The target is acyl carrier protein from Pseudomonadota.

Target sequence: MLRDLILDFLRQQPELDQQKLATPGVRMKELGLDSLGLVEMLFEVEDRYGFQIEEPMRYADMTLDEVVADLEKAVSARARGPAPEPGSGMADGRLPDASA

Starting nanobody, numbered sequentially rather than by an antibody scheme: QVQLQESGGGLVQAGDSLRLSCTTSGSTERFRAMGWFRQAPGEEREFGASITRGRAEMYADSVKGRFTISRDNAKNTVYLQMNSLKAEDTAVYYCAARDDAPRRDGEPSTYWGQGTQVTVSS

Predicted starting complex, target first:
């Protein structure tokens, strides 16, 4: 699950206050995770779910619950919509369904 | 103690290219992620680009398609190739690296370079 992936990453970061990690409402930047650490976390999500995260720095001001909800929404939107492969349909043109 | 040394900054014209280098005092394999950040006068430091040990790349939307981050582990160096430069790219560019080693008391998790100035005139 996406939440478990993020929690596993955060628990492995020696600089984080693990008590704050268990506290609702604490923002990512307040955990002691710097901007590069945040980007590293987002890399783990991209690798697991195979999509590209946009505007990665906006997550710094979010709580863990907000980060999970937003990323779950992005993963869900990718699964519902047509596959983002228009550039890859060159040879046989396996175009996704054009439905909304 | 990890030291990061940036180089390659300078004054260029809009549309020009520059390549920044960041050399570490130890193996780049020790860092889980390395990246480039920038700070224009009067603004907060802003993410530019990052690369992992496994060479996954991430970019701020403002530089995507124009900047390319890369690494040369044999030289302990990370590069930022900056193409199609704009006046808005004018900033001090900082290299950063996240240490994989356990943090000691008083040691940061992320090391920063001193910065290199990039100035793009129109």
């Amino acid at each position: 699950m996406l939440r478990d992936l993020i929690l596993d990453f955060l628990r492995q970061q020696p600089e984080l206050d693990q008590q704050k990690l268990a506290t609702p409402g604490v923002r990512m930047k307040e955990l002691g995770l710097d901007s590069l650490g945040l980007v590293e976390m987002l890399f783990e999500v991209e690798d697991r779910y195979g999509f590209q995260i946009e505007e990665p720095m906006r997550y710094a001001d979010m709580t863990l619950d907000e980060v999970v909800a937003d990323l779950e929404k992005a993963v869900s939107a990718r699964a519902r919509g047509p596959a983002p492969e228009p550039g890859s349909g060159m040879a046989d043109g396996r175009l996704p369904d054009a439905s909304a | 103690q990890v030291q990061l040394q940036e180089s390659g900054g300078g004054l260029v014209q809009a549309g020009d290219s520059l390549r920044l280098s960041c050399t570490t005092s130890g193996s780049t394999e020790r860092f889980r992620a390395m990246g480039w950040f920038r700070q224009a006068p009067g603004e907060e430091r802003e993410f530019g680009a990052s690369i992992t040990r496994g060479r996954a790349e991430m970019y701020a939307d403002s530089v995507k398609g124009r900047f390319t981050i890369s690494r040369d582990n044999a030289k302990n160096t990370v590069y930022l190739q900056m193409n199609s430069l704009k006046a808005e790219d004018t900033a001090v560019y900082y290299c950063a690296a996240r240490d994989d080693a356990p943090r000691r008391d008083g040691e940061p998790s992320t090391y920063w370079g001193q910065g290199t100035q990039v100035t793009v005139s129109s």

All structures and binding effects here are computed estimates, untested by experiment.

Problem. The binder's Thr52 and Ala56, in CDR2, both rest on target Phe43. Claim: T52N/A56S is predicted to bind better than the starting baseline. Agree or disagree?

Solution. Agree, by a wide margin, and it becomes the baseline. Asn52 and Ser56 still lie against Phe43, while binder Asp61 no longer sits near the like-charged target Glu54. Small polar groups may suit a ring bordered by acidic residues, but the contacts do not clearly explain so large a gain.

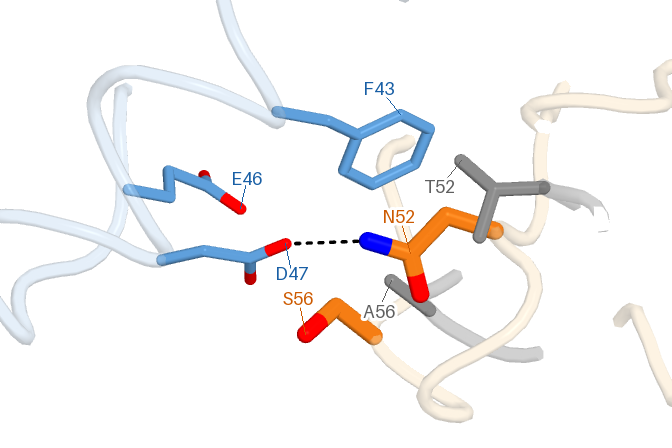
T52N/A56S beside target Phe43, Glu46 and Asp47, with old side chains gray, new ones orange and target residues blue. Throughout, dashed lines are the polar contacts of just the one model drawn; the text counts only contacts that most of the models share.

Problem. Binder Tyr59 in CDR2 grazes target Pro56, and Thr110 in CDR3 hydrogen-bonds to target Asp34. With Y59I/T110G, would predicted binding get stronger?

Solution. No, it would weaken sharply. Ile59 makes no lasting contact, and Gly110 only brushes Asp34. Glycine has no hydroxyl to offer the carboxylate, a likely cost, though Y59I may contribute.

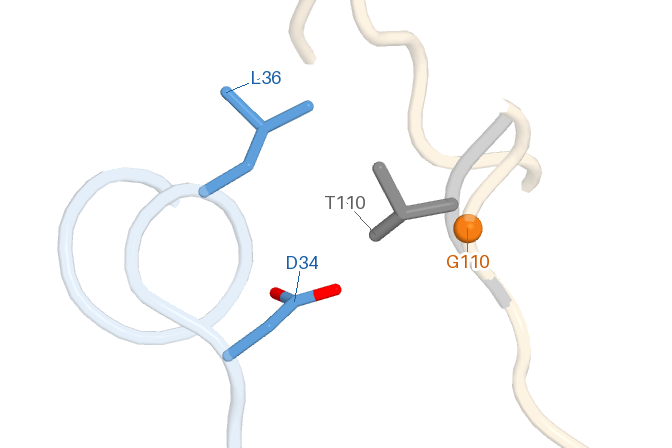
T110G with target Asp34 and Leu36.

Problem. Binder Ala33 in CDR1 contacts target Leu36, and Ser109 in CDR3 hydrogen-bonds to target Glu15. Is A33Y/S109Y a predicted upgrade?

Solution. No, a large downgrade. Tyr33 reaches target Glu40, Phe43 and Glu44, while Tyr109 trades the Glu15 bond for contact with target Pro14. The binder repositions, and its Arg32 loses a salt bridge to Glu40. One or both rings are probably too bulky for the original fit.

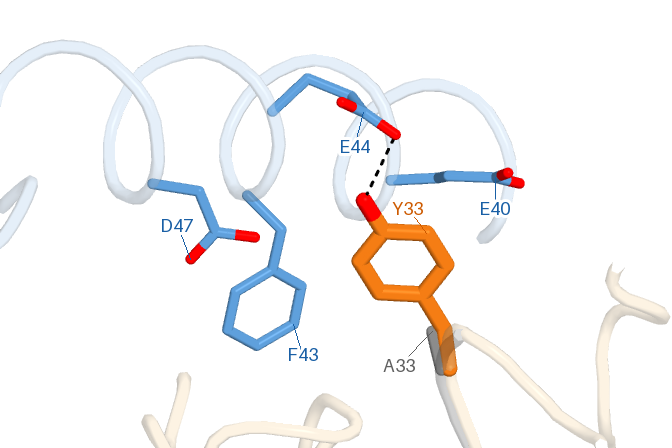
A33Y with target Glu40, Phe43, Glu44 and Asp47, the old binder overlaid on the new pose.

Problem. Binder Ile51 in CDR2 skims target Phe43. Arg98 in CDR3 forms salt bridges with target Glu15, Asp34 and Glu40, hydrogen-bonds to Gln13, and lies against Leu36 and Gly37. Is I51L/R98W neutral for predicted binding?

Solution. No, it is highly detrimental. Leu51 drifts out of contact, and the binder settles differently. Trp98 touches target Leu36, Glu40 and Phe43 but keeps none of arginine's polar bonds. This acidic cluster most likely needs a positive charge.

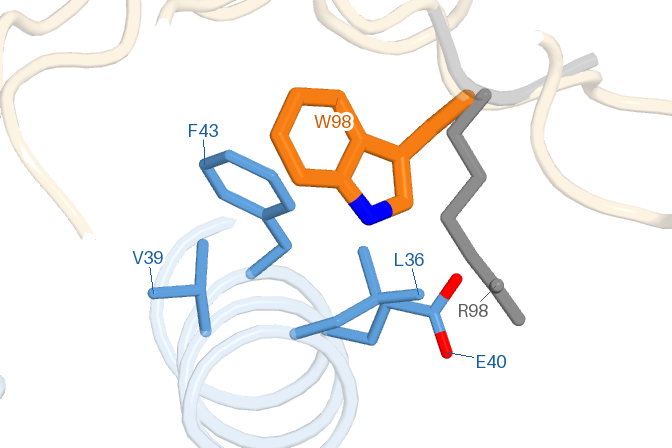
R98W with target Leu36, Val39, Glu40 and Phe43, the old binder overlaid on the new pose.

Problem. In CDR2, binder Glu57 and Tyr59 lightly touch target Phe43 and Pro56, respectively. Claim: E57Y/Y59N is predicted to outbind the baseline. Agree or disagree?

Solution. Disagree; it is predicted to bind worse. Both positions stay peripheral. Binder Met58 gains contact with target Ile53, and binder Lys64 pairs with target Glu54, so the contacts leave the decline unexplained.

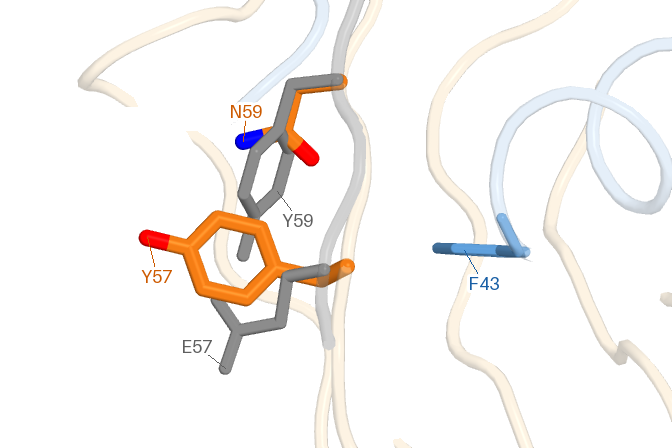
E57Y/Y59N with target Phe43.

Problem. Binder Asn52 rests on target Phe43, and Ser109 hydrogen-bonds to target Glu15. With N52T/S109V, would predicted binding strengthen?

Solution. No, it would weaken. Thr52 still meets Phe43, and Val109 lies against target Pro14 and Glu15 without the hydrogen bond. Losing that bond plausibly hurts, but this step also reverses half of the earlier gain's mutations, so the cause is uncertain.

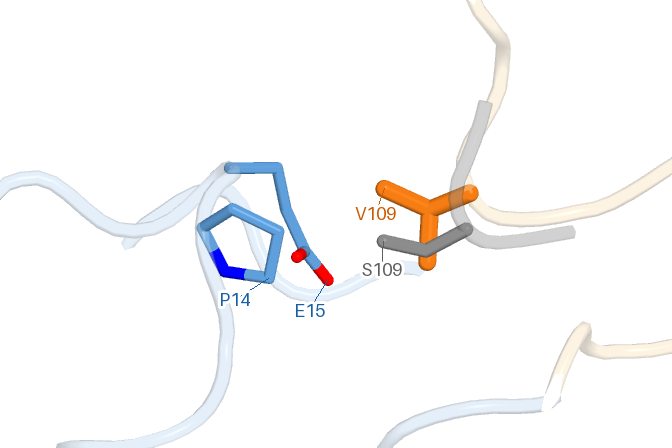
S109V with target Pro14 and Glu15.

Problem. Binder Ser50 in CDR2 contacts target Phe43, and Arg98 bridges target Glu15, Asp34 and Glu40. Is S50D/R98F a predicted upgrade?

Solution. No, a severe downgrade. The model finds no reliable placement, so new contacts cannot be read. Removing a positive charge and adding a negative one probably both work against this acidic surface.

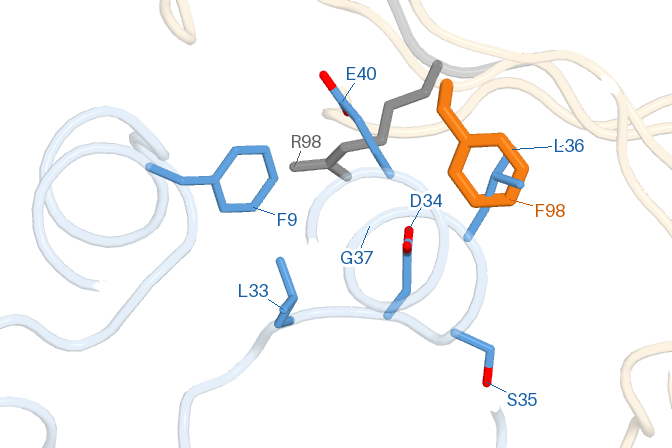
R98F overlaid on the earlier design's pose, with target residues including Asp34, Leu36, Gly37 and Glu40.

Problem. Binder Gly35 in CDR1 grazes target Leu36, and Asn52 rests on target Phe43. Is G35N/N52K neutral in the prediction?

Solution. No, it is very detrimental. Asn35 presses against Leu36, and Lys52 adds a salt bridge to target Asp47. However, binder Arg32 loses its bridge to target Glu40, Ala33 leaves Leu36, and Arg103 leaves target Pro14. The added bulk may disturb more than the new charge pair repays.

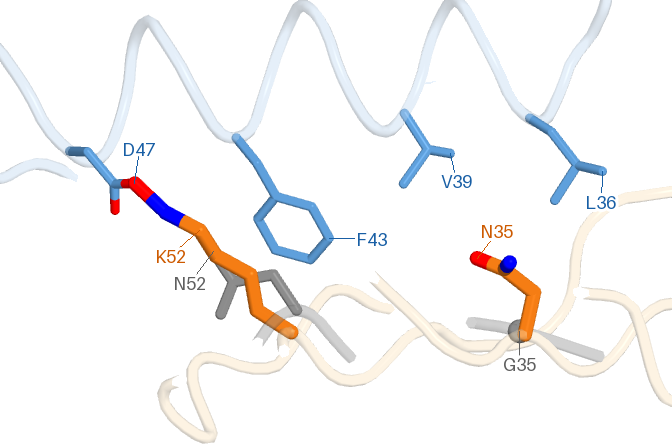
G35N/N52K with target Leu36, Val39, Phe43 and Asp47.

Problem. Binder Arg32 in CDR1 pairs with target Glu40 and Glu44, and Asn52 contacts target Phe43. Claim: R32Y/N52L improves predicted binding. Agree or disagree?

Solution. Disagree; it is predicted to bind far worse, and no trustworthy arrangement emerges. Tyrosine cannot replace arginine's charge, which is a likely cause, although leucine may also be unwelcome near the acids beside Phe43.

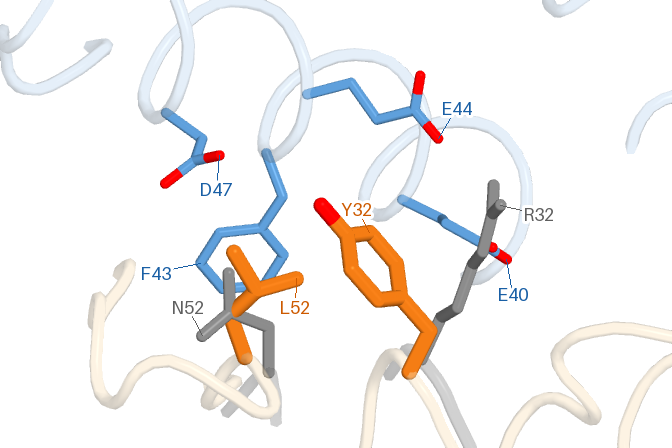
R32Y/N52L with target Glu40, Phe43, Glu44 and Asp47.

Problem. Binder Met34 in CDR1 brushes target Leu36, while Asp105 in CDR3 has no consistent partner. With M34L/D105P, would predicted binding get stronger?

Solution. Yes, it would, and this becomes the baseline. Leu34 remains marginal and Pro105 only skims target Pro14, but binder Gly106 gains a backbone-to-backbone hydrogen bond with Pro14. Proline may steady the loop while removing a negative charge near an acidic target, though M34L cannot be discounted.

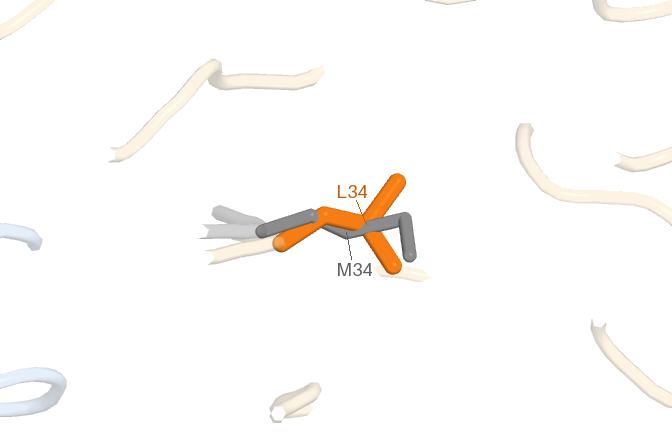
M34L, with no target residue near enough to draw.

Problem. In CDR3, binder Arg104 grazes target Pro14, and Thr110 hydrogen-bonds to target Asp34. Is R104Y/T110I a predicted upgrade?

Solution. No, a large downgrade. Tyr104 finds no stable partner, and Ile110 touches target Asp34 and Leu36 without a hydrogen bond. Binder Ser109 picks up a bond to Asp34, but Arg103 and Gly106 lose their hold on Pro14. The loop appears to rearrange unfavorably, and it also carries less positive charge.

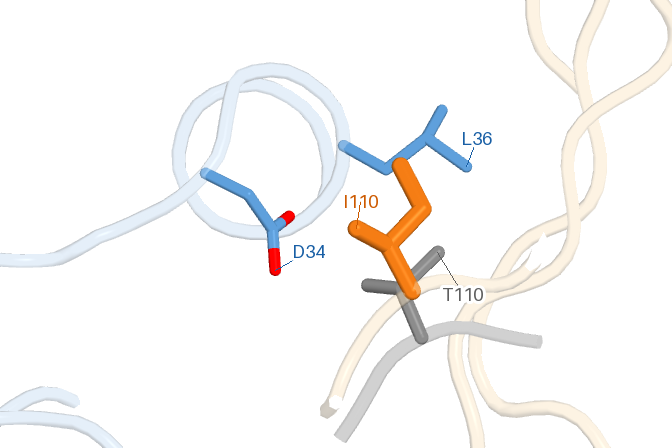
T110I with target Asp34 and Leu36.

Problem. Binder Arg32 forms a salt bridge with target Glu40, and Thr110 hydrogen-bonds to target Asp34. Is R32H/T110H neutral for predicted binding?

Solution. No, it is strongly detrimental. Each histidine hydrogen-bonds to its predecessor's partner, yet the salt bridge disappears, as do the contacts of binder Arg103 and Gly106 with target Pro14. Hydrogen bonding alone seems insufficient: charge may matter at position 32, and compact size at 110.

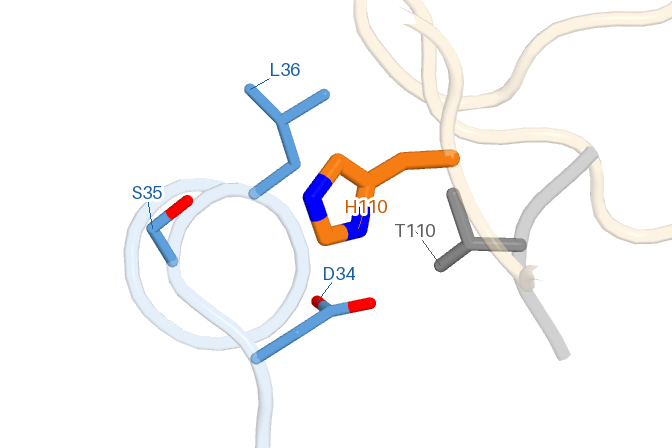
T110H with target Asp34, Ser35 and Leu36.

Problem. Binder Glu57 skims target Phe43, and Glu107 in CDR3 skims target Pro14 and Glu15. Claim: E57T/E107T is predicted to beat the baseline. Agree or disagree?

Solution. Disagree; the prediction is about equal, and the baseline stays. Both threonines remain at the fringe, and binder Asn52 loses a hydrogen bond to target Asp47. Shedding negative charge at such loosely engaged positions apparently brings no net benefit.

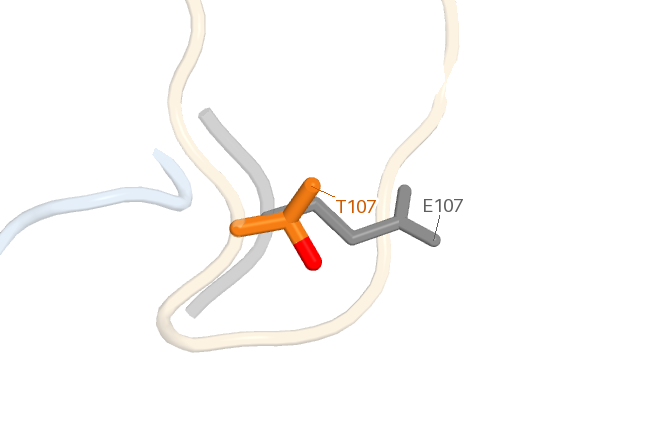
E107T, with no target residue near enough to draw.

Problem. Binder Arg32 pairs with target Glu40, and Ser50 contacts target Phe43. With R32Y/S50M, would predicted binding strengthen?

Solution. No, it would weaken greatly. Tyr32 touches Glu40 and Phe43 and hydrogen-bonds to target Asp47, while Met50 spreads over target Leu36, Val39 and Phe43. The salt bridge goes, along with binder Ala33's contact with Leu36 and the grip of Arg103 and Gly106 on target Pro14. Lost charge and crowding could both outweigh the extra packing.

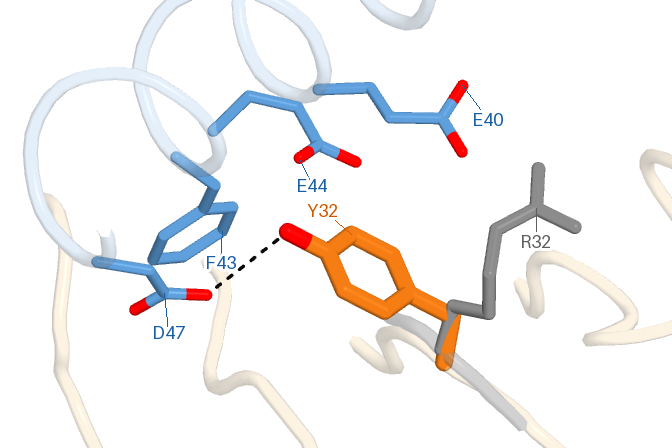
R32Y with target Glu40, Phe43, Glu44 and Asp47, the old binder overlaid on the new pose.

Problem. Binder Ala33 contacts target Leu36 and Glu40, and Gly106 bonds through its backbone to target Pro14. Is A33V/G106F a predicted upgrade?

Solution. Yes, an upgrade, and it becomes the baseline. Val33 keeps its contacts and reaches target Phe43. Phe106 retains the backbone bond and adds packing against target Leu16 and Asp17. Both seem to fill available space without displacing neighbors, as the larger Tyr33 may have done, though their contributions cannot be separated.

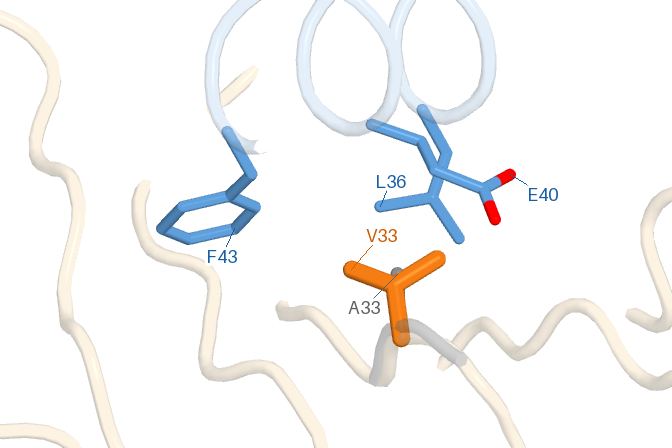
A33V with target Leu36, Glu40 and Phe43.

Problem. Binder Met58 in CDR2 nestles among target Val39, Leu42, Phe43, Glu46 and Pro56, while Glu107 brushes target Pro14 and Glu15. Is M58I/E107I neutral in the prediction?

Solution. No, it is detrimental. Ile58 keeps the same partners, Ile107 falls out of contact, and binder Phe106 loses target Asp17. Flexible methionine may fit this mostly hydrophobic patch better than branched isoleucine, or Ile107 may unsettle its loop.

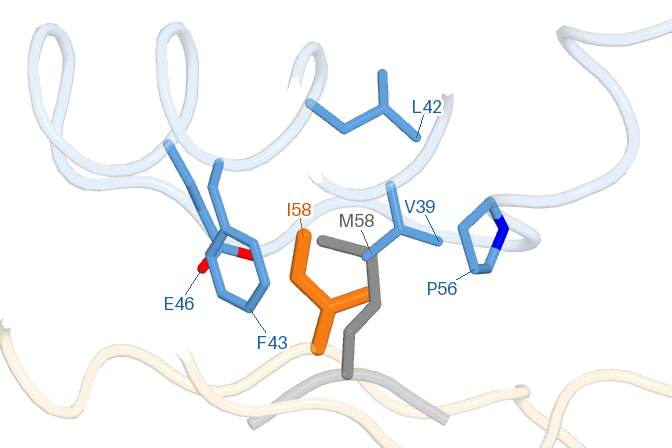
M58I with target Val39, Leu42, Phe43, Glu46 and Pro56.

Problem. In CDR3, binder Ala96 grazes target Leu36, and Arg103 lies against target Pro14. Claim: A96G/R103N is predicted to bind better than the baseline. Agree or disagree?

Solution. Disagree; it is predicted to bind worse. Gly96 stays marginal, Asn103 disengages, and binder Phe106 loses both its backbone bond to Pro14 and its contact with target Asp17. Arginine's long side chain may help seat the loop, and glycine may loosen its base.

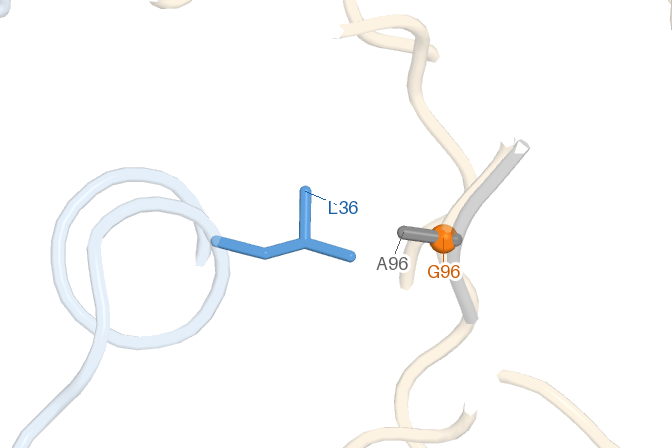
A96G with target Leu36.

The best design carries T52N/A56S, M34L/D105P and A33V/G106F, and is predicted to bind far better than the starting nanobody.

Final sequence: QVQLQESGGGLVQAGDSLRLSCTTSGSTERFRVLGWFRQAPGEEREFGASINRGRSEMYADSVKGRFTISRDNAKNTVYLQMNSLKAEDTAVYYCAARDDAPRRPFEPSTYWGQGTQVTVSS

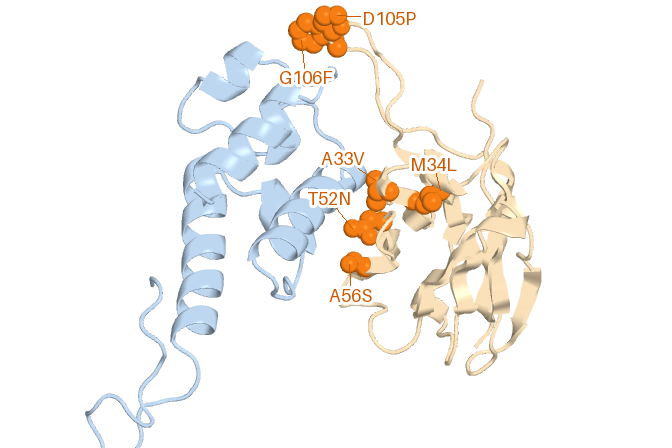
The final complex, with the target pale blue, the binder pale orange and side chains that differ from the start as orange spheres.

The predictions favor a binder that meets this target's acids with positive charge and covers its hydrophobic helix face without crowding it. Since mutations came in pairs, preferences at single positions remain inferences.

On the acidic side, they favor arginine at binder position 98, facing target Glu15, Asp34 and Glu40, and at 32, facing Glu40. Small hydroxyl side chains suit 109 and 110, bonding to target Glu15 and Asp34.

Over target Leu36, Val39 and Phe43, they favor a modest hydrophobic residue such as valine at binder position 33, methionine at 58, and small polar residues at 50, 52 and 56. The binder's framework Phe37 and Phe47, never varied, complete this cover. Along the target's loop from Pro14 to Asp17, they favor a CDR3 with Arg103, Pro105 and Phe106, which combines packing with a backbone hydrogen bond.

They disfavor replacing the arginines at 32 and 98 with aromatic rings, removing the hydroxyls at 109 and 110, and adding much bulk at 33, 35, 50 or 52. New contacts tend not to pay when they cost an established salt bridge or dislodge CDR3.